# Designing a minibinder for a Bacillaceae cupin protein

The target is a quercetin 2,3-dioxygenase C-terminal cupin domain-containing protein from Bacillaceae.

Target sequence: MLYAKPTMKNPSKAGYLEAYHLETENTKFSIHTVVGGYEAFDGVNNKNRFAYVLRGIGTAIYTPEDKTVATLLEDVEVRVPAGQSFKMDGQLRYALVESSDEAKVLENRKEENTISKSGNDSTLIFVLNGMGNLVIDGKIHVLREETLAEVPANTTYELKGNFKYIIAKG

Starting binder sequence: GEPPWPVPTNPDPSTPRGRRKRRIFREVLAVQRAGGLTAPELRAAARRIIRRHRARDRAEDPNFPDGIDQ

Backbone model:
């Protein structure tokens, strides 16, 4: 199993810091922190974007019309279609999934633990809250809040415990 | 189509933190839908709403699980 962790310690220079990212065949996954400005994204040659607010308070604003489309709070999702420019304004920590496939938010409950198999592409799992285990070939990997896991292609895996997560094709 | 507002993730209604987040979101969305506020004003209103709900919950339960994400 491959996973990524935040390794950056650089302070924000422009009011934001990308804590880490993972880029796969289908998906760029990144964590962003905005401390006193905004982070802007143009719509040119972009994929669908899914933002999930992990912490803080902000606004999502479509550009160039400067239209507020969401007030951002913990656990708020924003789905921005390809072609739409926008900015994330305020004091925020958020996950951003840029994908050719649709990212989803799912919940695992221990009463209904999941056994799945990744497809021809890897599967990305990012834990939003709660905790549990990812089990591959009898090996147990702890899933904690903000853990990013990549399950290799064509791999059977089990999710155990009570947690909410983002899933995307890697 | 649909309104420009994104559909919120449903915070877990089975937990105290999830229920608070749902209450807060509903109030913040109502303020946004009423219109007339700039983005900074919306954020300020959201902050006030959050503080009120946190204070109420703490007064009713001093051990309320506030967490670090508030």
């Amino acid at each position: 199993m491959l996973y990524a962790k935040p390794t950056m310690k650089n302070p924000s220079k422009a009011g934001y810091l990308e804590a880490y990212h993972l880029e796969t065949e289908n998906t760029k996954f990144s964590i962003h922190t905005v401390v006193g400005g905004y982070e802007a994204f143009d719509g040119v040659n972009n994929k669908n974007r899914f933002a999930y607010v992990l912490r803080g308070i902000g606004t999502a604003i479509y550009t160039p019309e400067d239209k507020t489309v969401a007030t951002l709070l913990e656990d708020v999702e924003v789905r921005v279609p390809a072609g739409q420019s926008f900015k994330m304004d305020g004091q925020l920590r958020y996950a951003l999934v840029e994908s050719s496939d649709e990212a989803k938010v799912l919940e695992n409950r221990k009463e209904e633990n999941t056994i799945s198999k990744s497809g021809n592409d890897s599967t990305l799992i990012f834990v939003l809250n709660g905790m549990g285990n990812l089990v591959i070939d009898g090996k147990i990997h702890v899933l904690r809040e903000e853990t990013l896991a990549e399950v290799p292609a064509n791999t059977t895996y089990e999710l155990k415990g009570n947690f909410k997560y983002i899933i995307a094709k890697g | 189509g649909e309104p420009p507002w994104p559909v919120p993730t449903n915070p877990d209604p089975s937990t105290p933190r999830g229920r608070r987040k749902r209450r807060i979101f509903r109030e913040v969305l109502a303020v946004q839908r009423a219109g007339g506020l700039t983005a900074p004003e919306l954020r300020a209103a959201a902050r006030r709403i959050i503080r009120r709900h946190r204070a109420r919950d703490r007064a009713e339960d001093p051990n309320f699980p506030d967490g670090i994400d508030q």

Nothing here is measured experimentally; all structures and binding effects are computational predictions.

## Mutant 1

Might changing the binder's proline 6 to valine and arginine 47 to isoleucine weaken binding?

Prediction: Yes, much poorer binding is expected, with no reliable docking. Originally, loop residue Pro6 rests on the target's Val78, and Arg47 in helix 2 on its Ile57. Either loss could be responsible. Only improvements are carried forward, so the starting binder remains the best design so far, on which the next mutant is built and judged.

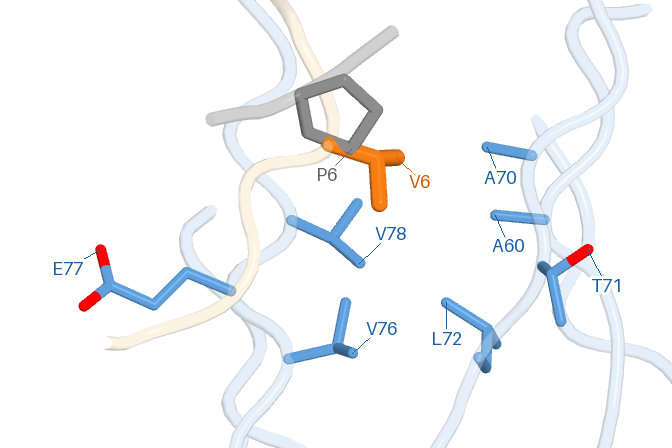
Proline 6 to valine near the target's Ala70 and Val78, with the old side chain gray, the new one orange and target residues blue. Here and below, any dashes link polar atoms that lie close in one sampled model; the description keeps to bonds found in a majority of the models.

## Mutant 2

How does lysine 21 to histidine look for binding?

Prediction: Very poor; the binder finds no convincing placement. Lys21 in helix 1 forms salt bridges with the target's Glu74 and Asp75. Histidine, shorter and mostly uncharged, probably suits this acidic patch less well.

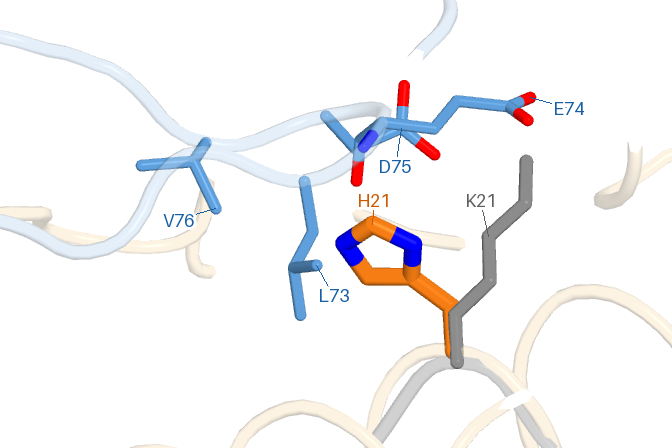
Lysine 21 to histidine, overlaid on the earlier pose beside the target's Glu74 and Asp75.

## Mutant 3

What is the verdict on leucine 42 to phenylalanine?

Prediction: Highly detrimental, leaving the binding mode uncertain. Leu42 in helix 2 lies against the target's Thr68, where a rigid aromatic ring may be too bulky.

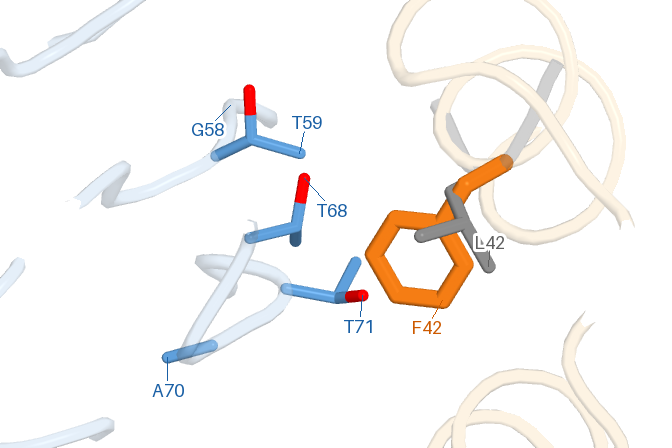
Leucine 42 to phenylalanine, overlaid on the earlier pose near the target's Thr59 and Thr68.

## Mutant 4

How would binding shift with alanine 39 to serine and arginine 43 to tyrosine?

Prediction: It would likely weaken sharply, and no dependable complex emerges. In helix 2, Ala39 touches the target's Thr59, while Arg43 hydrogen-bonds to that threonine and pairs with the target's Asp89. Tyrosine cannot form this salt bridge, though the serine may share the blame.

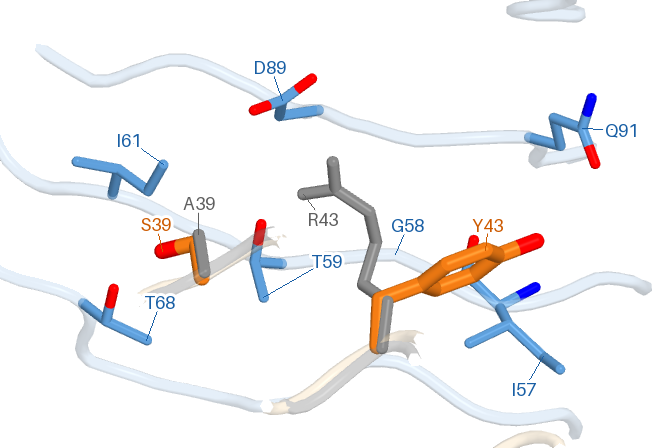
Alanine 39 to serine and arginine 43 to tyrosine, overlaid on the earlier pose near the target's Thr59 and Asp89.

## Mutant 5

Should valine 28 to alanine go into an affinity-maturation round?

Prediction: Yes; it seems to boost binding. Val28 in helix 1 presses on the target's Thr71, whereas alanine only grazes Thr71 and Leu73. The smaller side chain may let the binder settle better: its Trp5 gains the target's Thr68, and its Leu42 gains Thr59 and Val69. This becomes the best design so far.

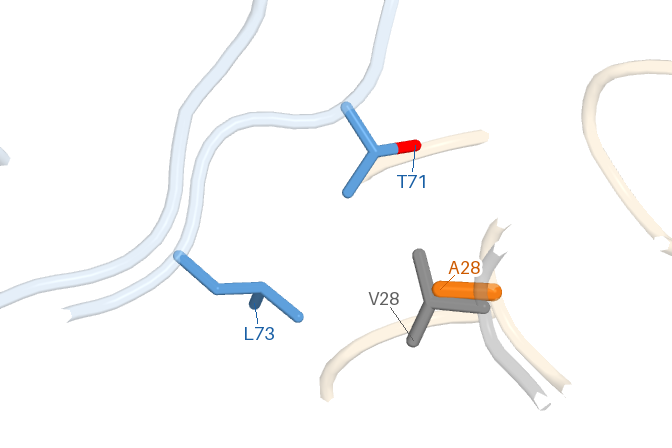
Valine 28 to alanine beside the target's Thr71 and Leu73.

## Mutant 6

After the proline 6 to isoleucine mutation, does binding go down?

Prediction: Yes, it goes down. Pro6 now rests on the target's Ala70, Leu72 and Val78; isoleucine trades Leu72 for Tyr62 and Val76. Neighboring binder residue Trp5 gains a backbone hydrogen bond to the target's Arg79 but loses Thr68. Proline's rigidity may matter more than extra packing.

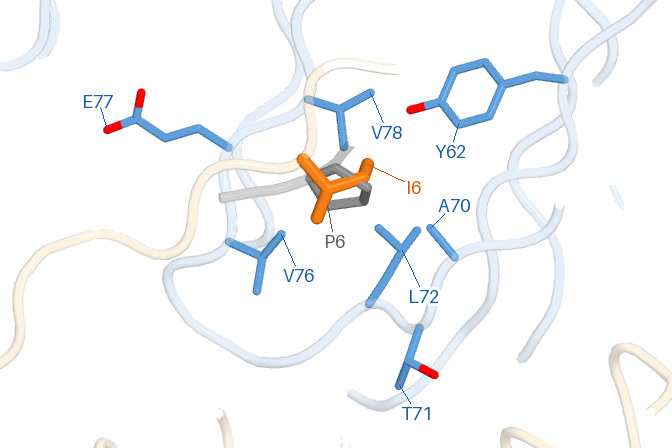
Proline 6 to isoleucine among the target's Tyr62, Ala70, Val76 and Val78.

## Mutant 7

Might proline 4 to asparagine with alanine 39 to glutamate bind more poorly?

Prediction: Yes, far more poorly, with no trustworthy pose. Loop residue Pro4 nestles against the target's Tyr62, Val80, Pro81 and Gln84, a largely nonpolar patch that asparagine may suit badly. Glutamate adds bulk and charge where Ala39 meets the target's Thr59. Their effects cannot be separated.

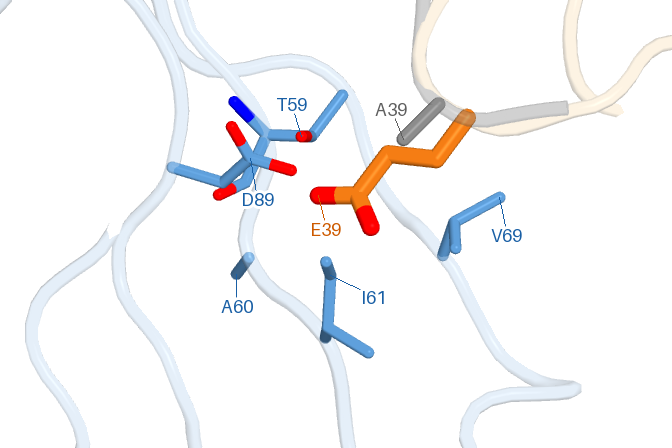
Alanine 39 to glutamate, overlaid on the earlier pose near the target's Thr59 and Asp89.

## Mutant 8

How do valine 7 to phenylalanine and threonine 9 to serine look for binding?

Prediction: Very poor; binding deteriorates markedly. Both sit in the binder's short strand. Phe7 keeps valine's contacts with the target's Glu77 and adds Arg79. Ser9 loses threonine's hydrogen bonds to the target's Tyr52 and Lys164, but gains one to Glu77. Both mutations remove beta-branched side chains, which favor strands, so either could loosen this segment.

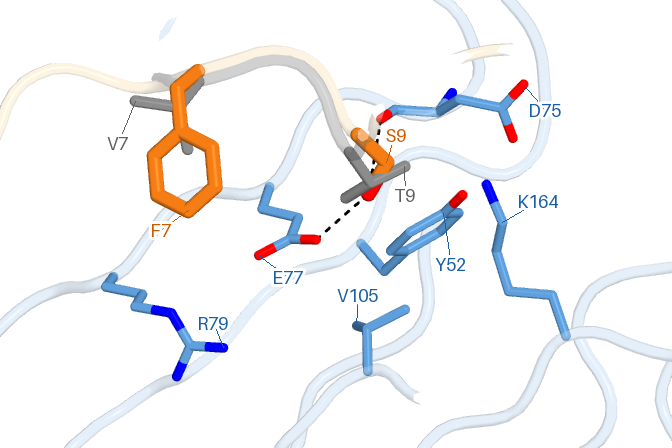
Valine 7 to phenylalanine and threonine 9 to serine near the target's Tyr52, Glu77 and Arg79.

## Mutant 9

What is the verdict on leucine 37 to aspartate?

Prediction: Strongly detrimental; docking becomes unreliable. Loop residue Leu37 only brushes the target's Val69, so its contacts do not explain the drop. It may instead support the binder's own fold.

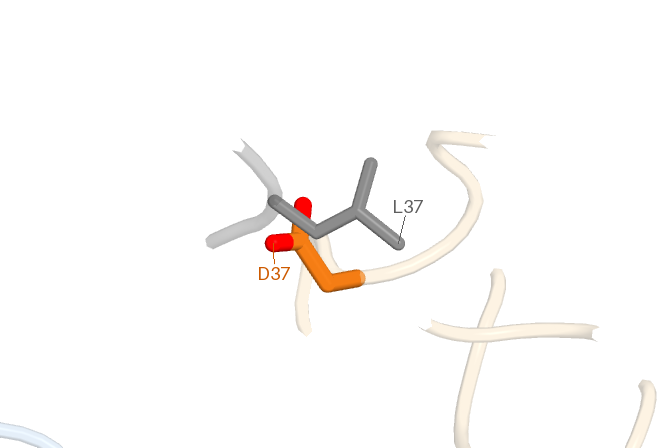
Leucine 37 to aspartate, with no target residue close enough to draw.

## Mutant 10

How would binding shift if the binder took on valine 7 to serine?

Prediction: It would probably weaken greatly. Serine preserves the backbone hydrogen bond to the target's Glu77 but loses valine's packing against it. Backbone pairing alone seems insufficient here.

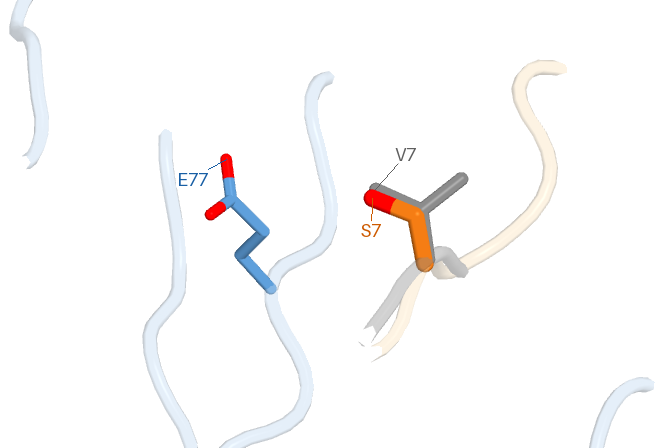
Valine 7 to serine beside the target's Glu77.

## Mutant 11

Should proline 8 to glutamate go into an affinity-maturation round?

Prediction: Yes; binding appears to improve. Pro8 only skims the target's Asp75 and Val76. Glutamate has the backbone NH that proline lacks, and it pairs backbone to backbone with the target's Glu77, while the binder's Pro6 pairs with Arg79. Better strand pairing apparently outweighs repulsion between the glutamates. This is now the best design so far.

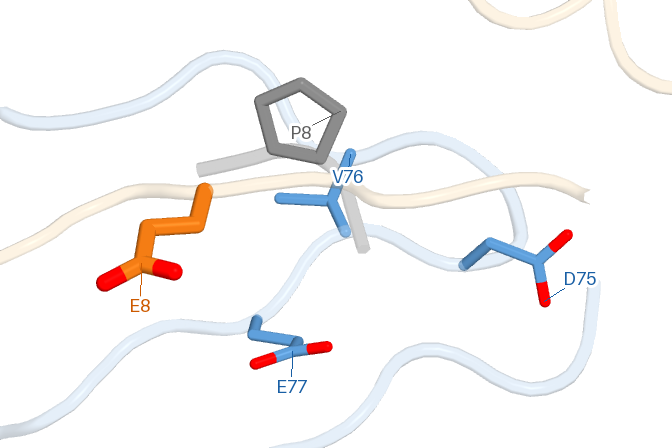
Proline 8 to glutamate alongside the target's Asp75, Val76 and Glu77.

## Mutant 12

After mutating lysine 21 to arginine and alanine 28 to arginine, does binding go down?

Prediction: Yes, steeply, and no credible pose remains. Arg21 retains the charge lysine offers the target's Glu74 and Asp75. Arg28 may crowd the target's Thr71 and Leu73, consistent with alanine outperforming valine there, but neither mutation is tested alone.

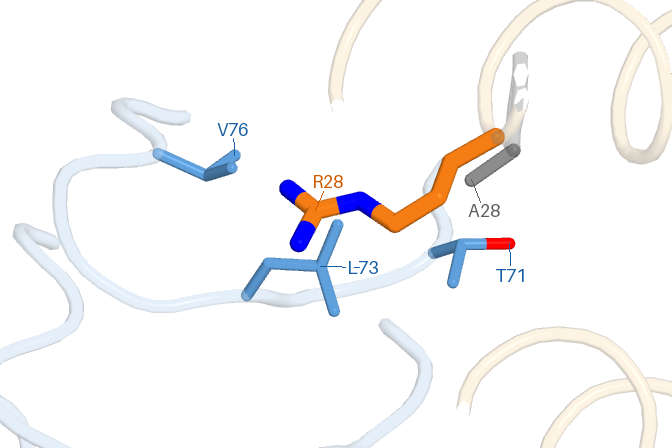
Alanine 28 to arginine, overlaid on the earlier pose near the target's Thr71 and Leu73.

## Mutant 13

Might aspartate 12 to proline be expected to bind more poorly?

Prediction: Yes, poorer binding is expected. Proline removes a like-charge pairing with the target's Glu107 and only grazes its Asn129 and Lys164. However, the binder's Trp5 loses the target's Val78 and Val80, and Pro6 loses its backbone bond to Arg79. Stiffening this loop may pull the preceding segment out of position.

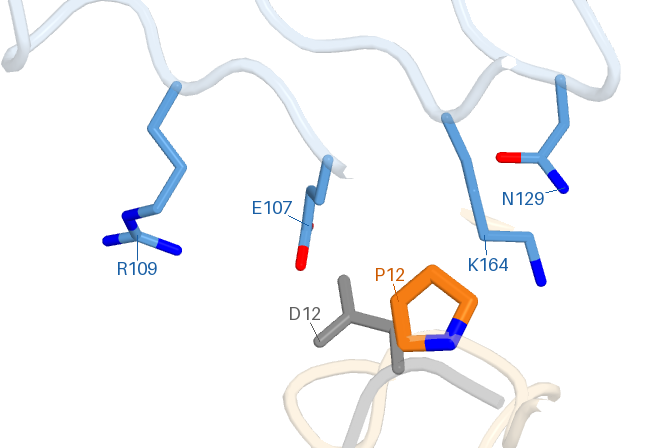
Aspartate 12 to proline near the target's Glu107, Asn129 and Lys164.

## Mutant 14

How do proline 11 to alanine and glutamate 60 to alanine look for binding?

Prediction: Promising; binding improves. Loop position 11 stays in faint contact with the target's Asp75 and Lys164, and position 60 in helix 2 has no steady target contact either way. The binder's Asn10 gains packing on the target's Tyr52 and hydrogen bonds to Asp75 and Glu77, while Thr9 gives up some contacts. A more flexible loop may allow this, though neither mutation can claim sole credit. Both join the best design so far.

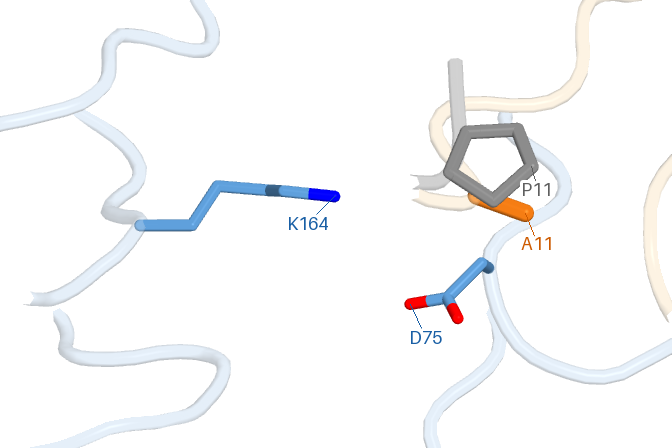
Proline 11 to alanine near the target's Asp75 and Lys164.

## Mutant 15

What is the verdict on alanine 11 to glutamate?

Prediction: Severely detrimental. Direct contact stays minimal, but the binder's Trp5 loses the target's Ala60, Val69 and Phe86. Repulsion from the target's Asp75 might shift the chain, although its Lys164 is also nearby.

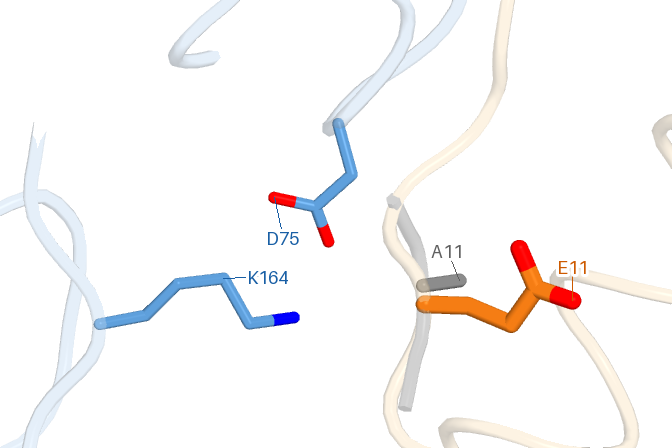
Alanine 11 to glutamate near the target's Asp75 and Lys164.

## Mutant 16

How would binding shift with asparagine 10 to tyrosine?

Prediction: It would likely weaken. Tyrosine keeps this loop position's hydrogen bonds to the target's Asp75, Glu77 and Lys164 and adds packing on Glu77. Accommodating the ring may cost contacts elsewhere: the binder's Trp5 loses the target's Val69, Val7 loses Ala70, and Gln32 loses a hydrogen bond to Thr71.

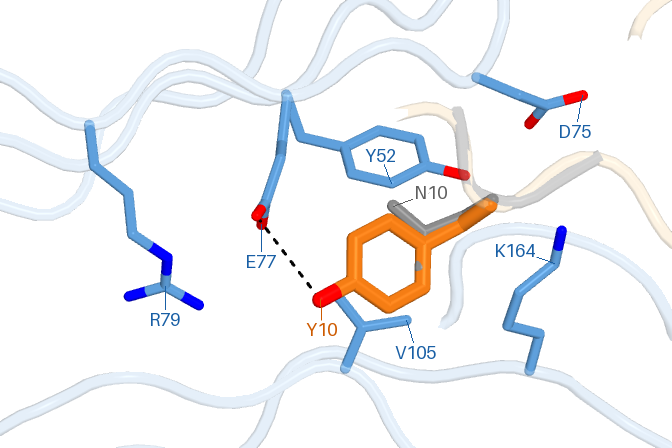
Asparagine 10 to tyrosine among the target's Tyr52, Glu77 and Val105.

## Mutant 17

Should glutamate 8 to arginine and lysine 21 to leucine go into an affinity-maturation round?

Prediction: No; together they seem to undermine binding. Arg8 keeps the backbone pairing and removes the like charge beside the target's Glu77. Leu21 touches the target's Glu74 but forfeits lysine's salt bridges to Glu74 and Asp75. That loss is a plausible cause, though Arg8 could contribute.

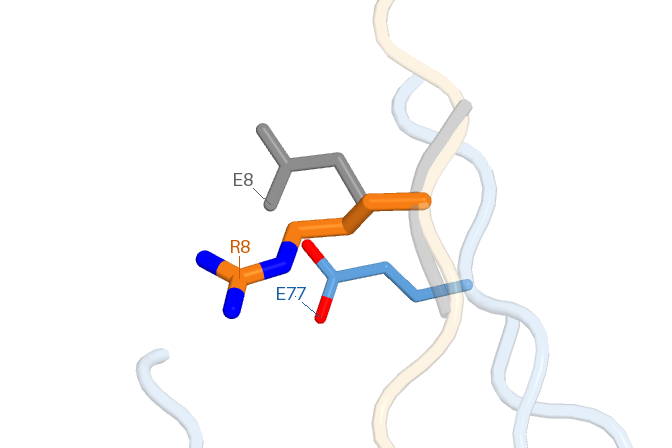
Glutamate 8 to arginine beside the target's Glu77.

## Mutant 18

After mutating glutamate 2 to serine and isoleucine 24 to lysine, does binding go down?

Prediction: Yes, it falls. Ser2 loses glutamate's glancing contact with the target's Gln84, while Lys24 in helix 1 brushes the target's Leu73 as isoleucine does. The binder's Trp5 loses the target's Val80 and Phe86, for reasons these small local changes leave unclear.

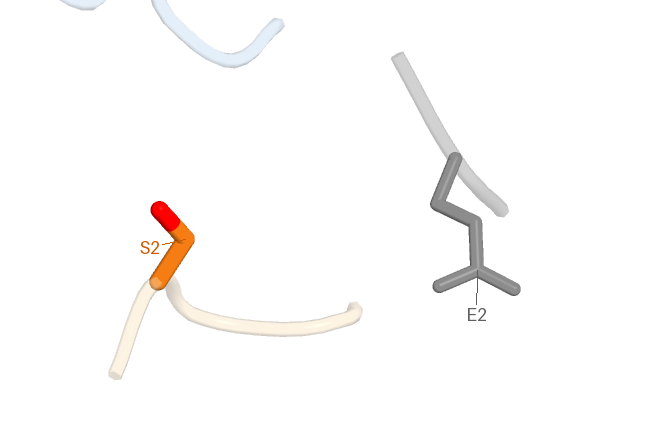
Glutamate 2 to serine, with the old binder overlaid on the new pose and no target residue close enough to draw.

## Mutant 19

Might glutamate 2 to valine with arginine 43 to lysine bind more poorly?

Prediction: No; binding should be similar. Val2 gains packing on the target's Tyr62, Lys67 and Val69. Lys43 keeps the salt bridge to the target's Asp89 but loses arginine's hydrogen bond to Thr59 and much of its packing. Gains and losses may cancel, and neither mutation is kept.

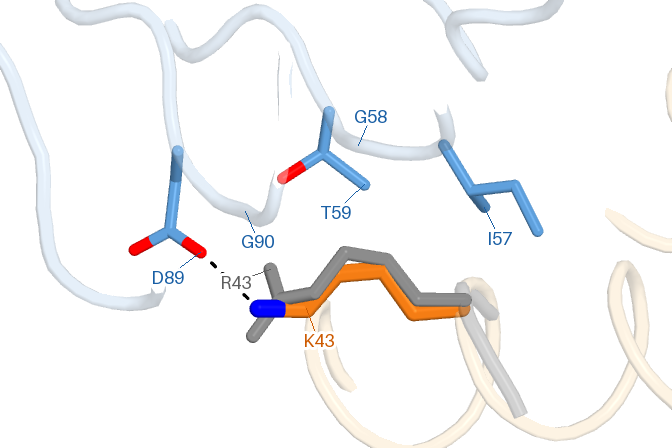
Arginine 43 to lysine near the target's Gly58, Thr59 and Asp89.

## The final design

Mutant 14 is the best overall, with a confidently modelled interface and far better predicted binding than the start. It carries proline 8 to glutamate, proline 11 to alanine, valine 28 to alanine and glutamate 60 to alanine.

Final sequence: GEPPWPVETNADPSTPRGRRKRRIFREALAVQRAGGLTAPELRAAARRIIRRHRARDRAADPNFPDGIDQ

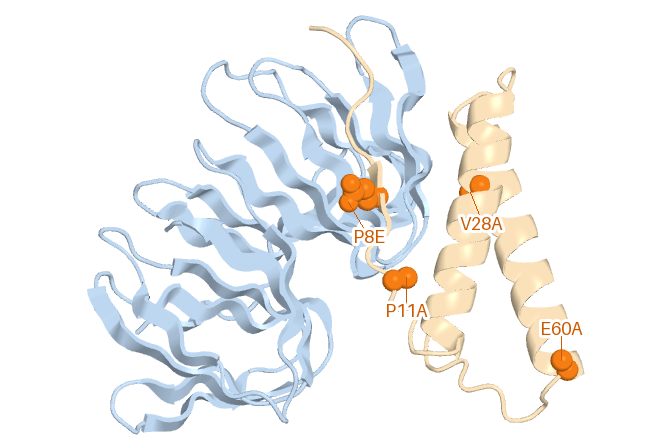
The final complex, with the target pale blue, the binder pale orange and side chains that differ from the start as orange spheres.

## What this target wants from a binder

The predictions favor a binder segment whose backbone pairs with the target's Asp75, Glu77 and Arg79. On the binder, that means proline at 6, valine at 7, a residue with a free backbone NH at 8 and asparagine at 10. The binder's Trp5, never mutated, spreads its large ring over a nonpolar patch including the target's Tyr62, Val78, Val80 and Phe86, and several weaker mutants erode this packing.

On the binder's helices, the models favor positive charge facing the target's acids: Arg17 and Lys21 at Glu74, Lys21 also at Asp75, and arginine, or possibly lysine, at 43 opposite Asp89. The binder's Gln32 hydrogen-bonds to the target's Thr71, while its Ala39, Leu42, Arg47 and Ile50 lie against Thr59, Thr68 and Ile57. Small alanine is preferred at 28.

The predictions argue against aromatic bulk at binder positions 10 and 42, serine at 7, proline at 8 or 12, histidine at 21, and acids at 11 or 37. Extra local contacts appear to help little when the rest of the interface shifts to accommodate them.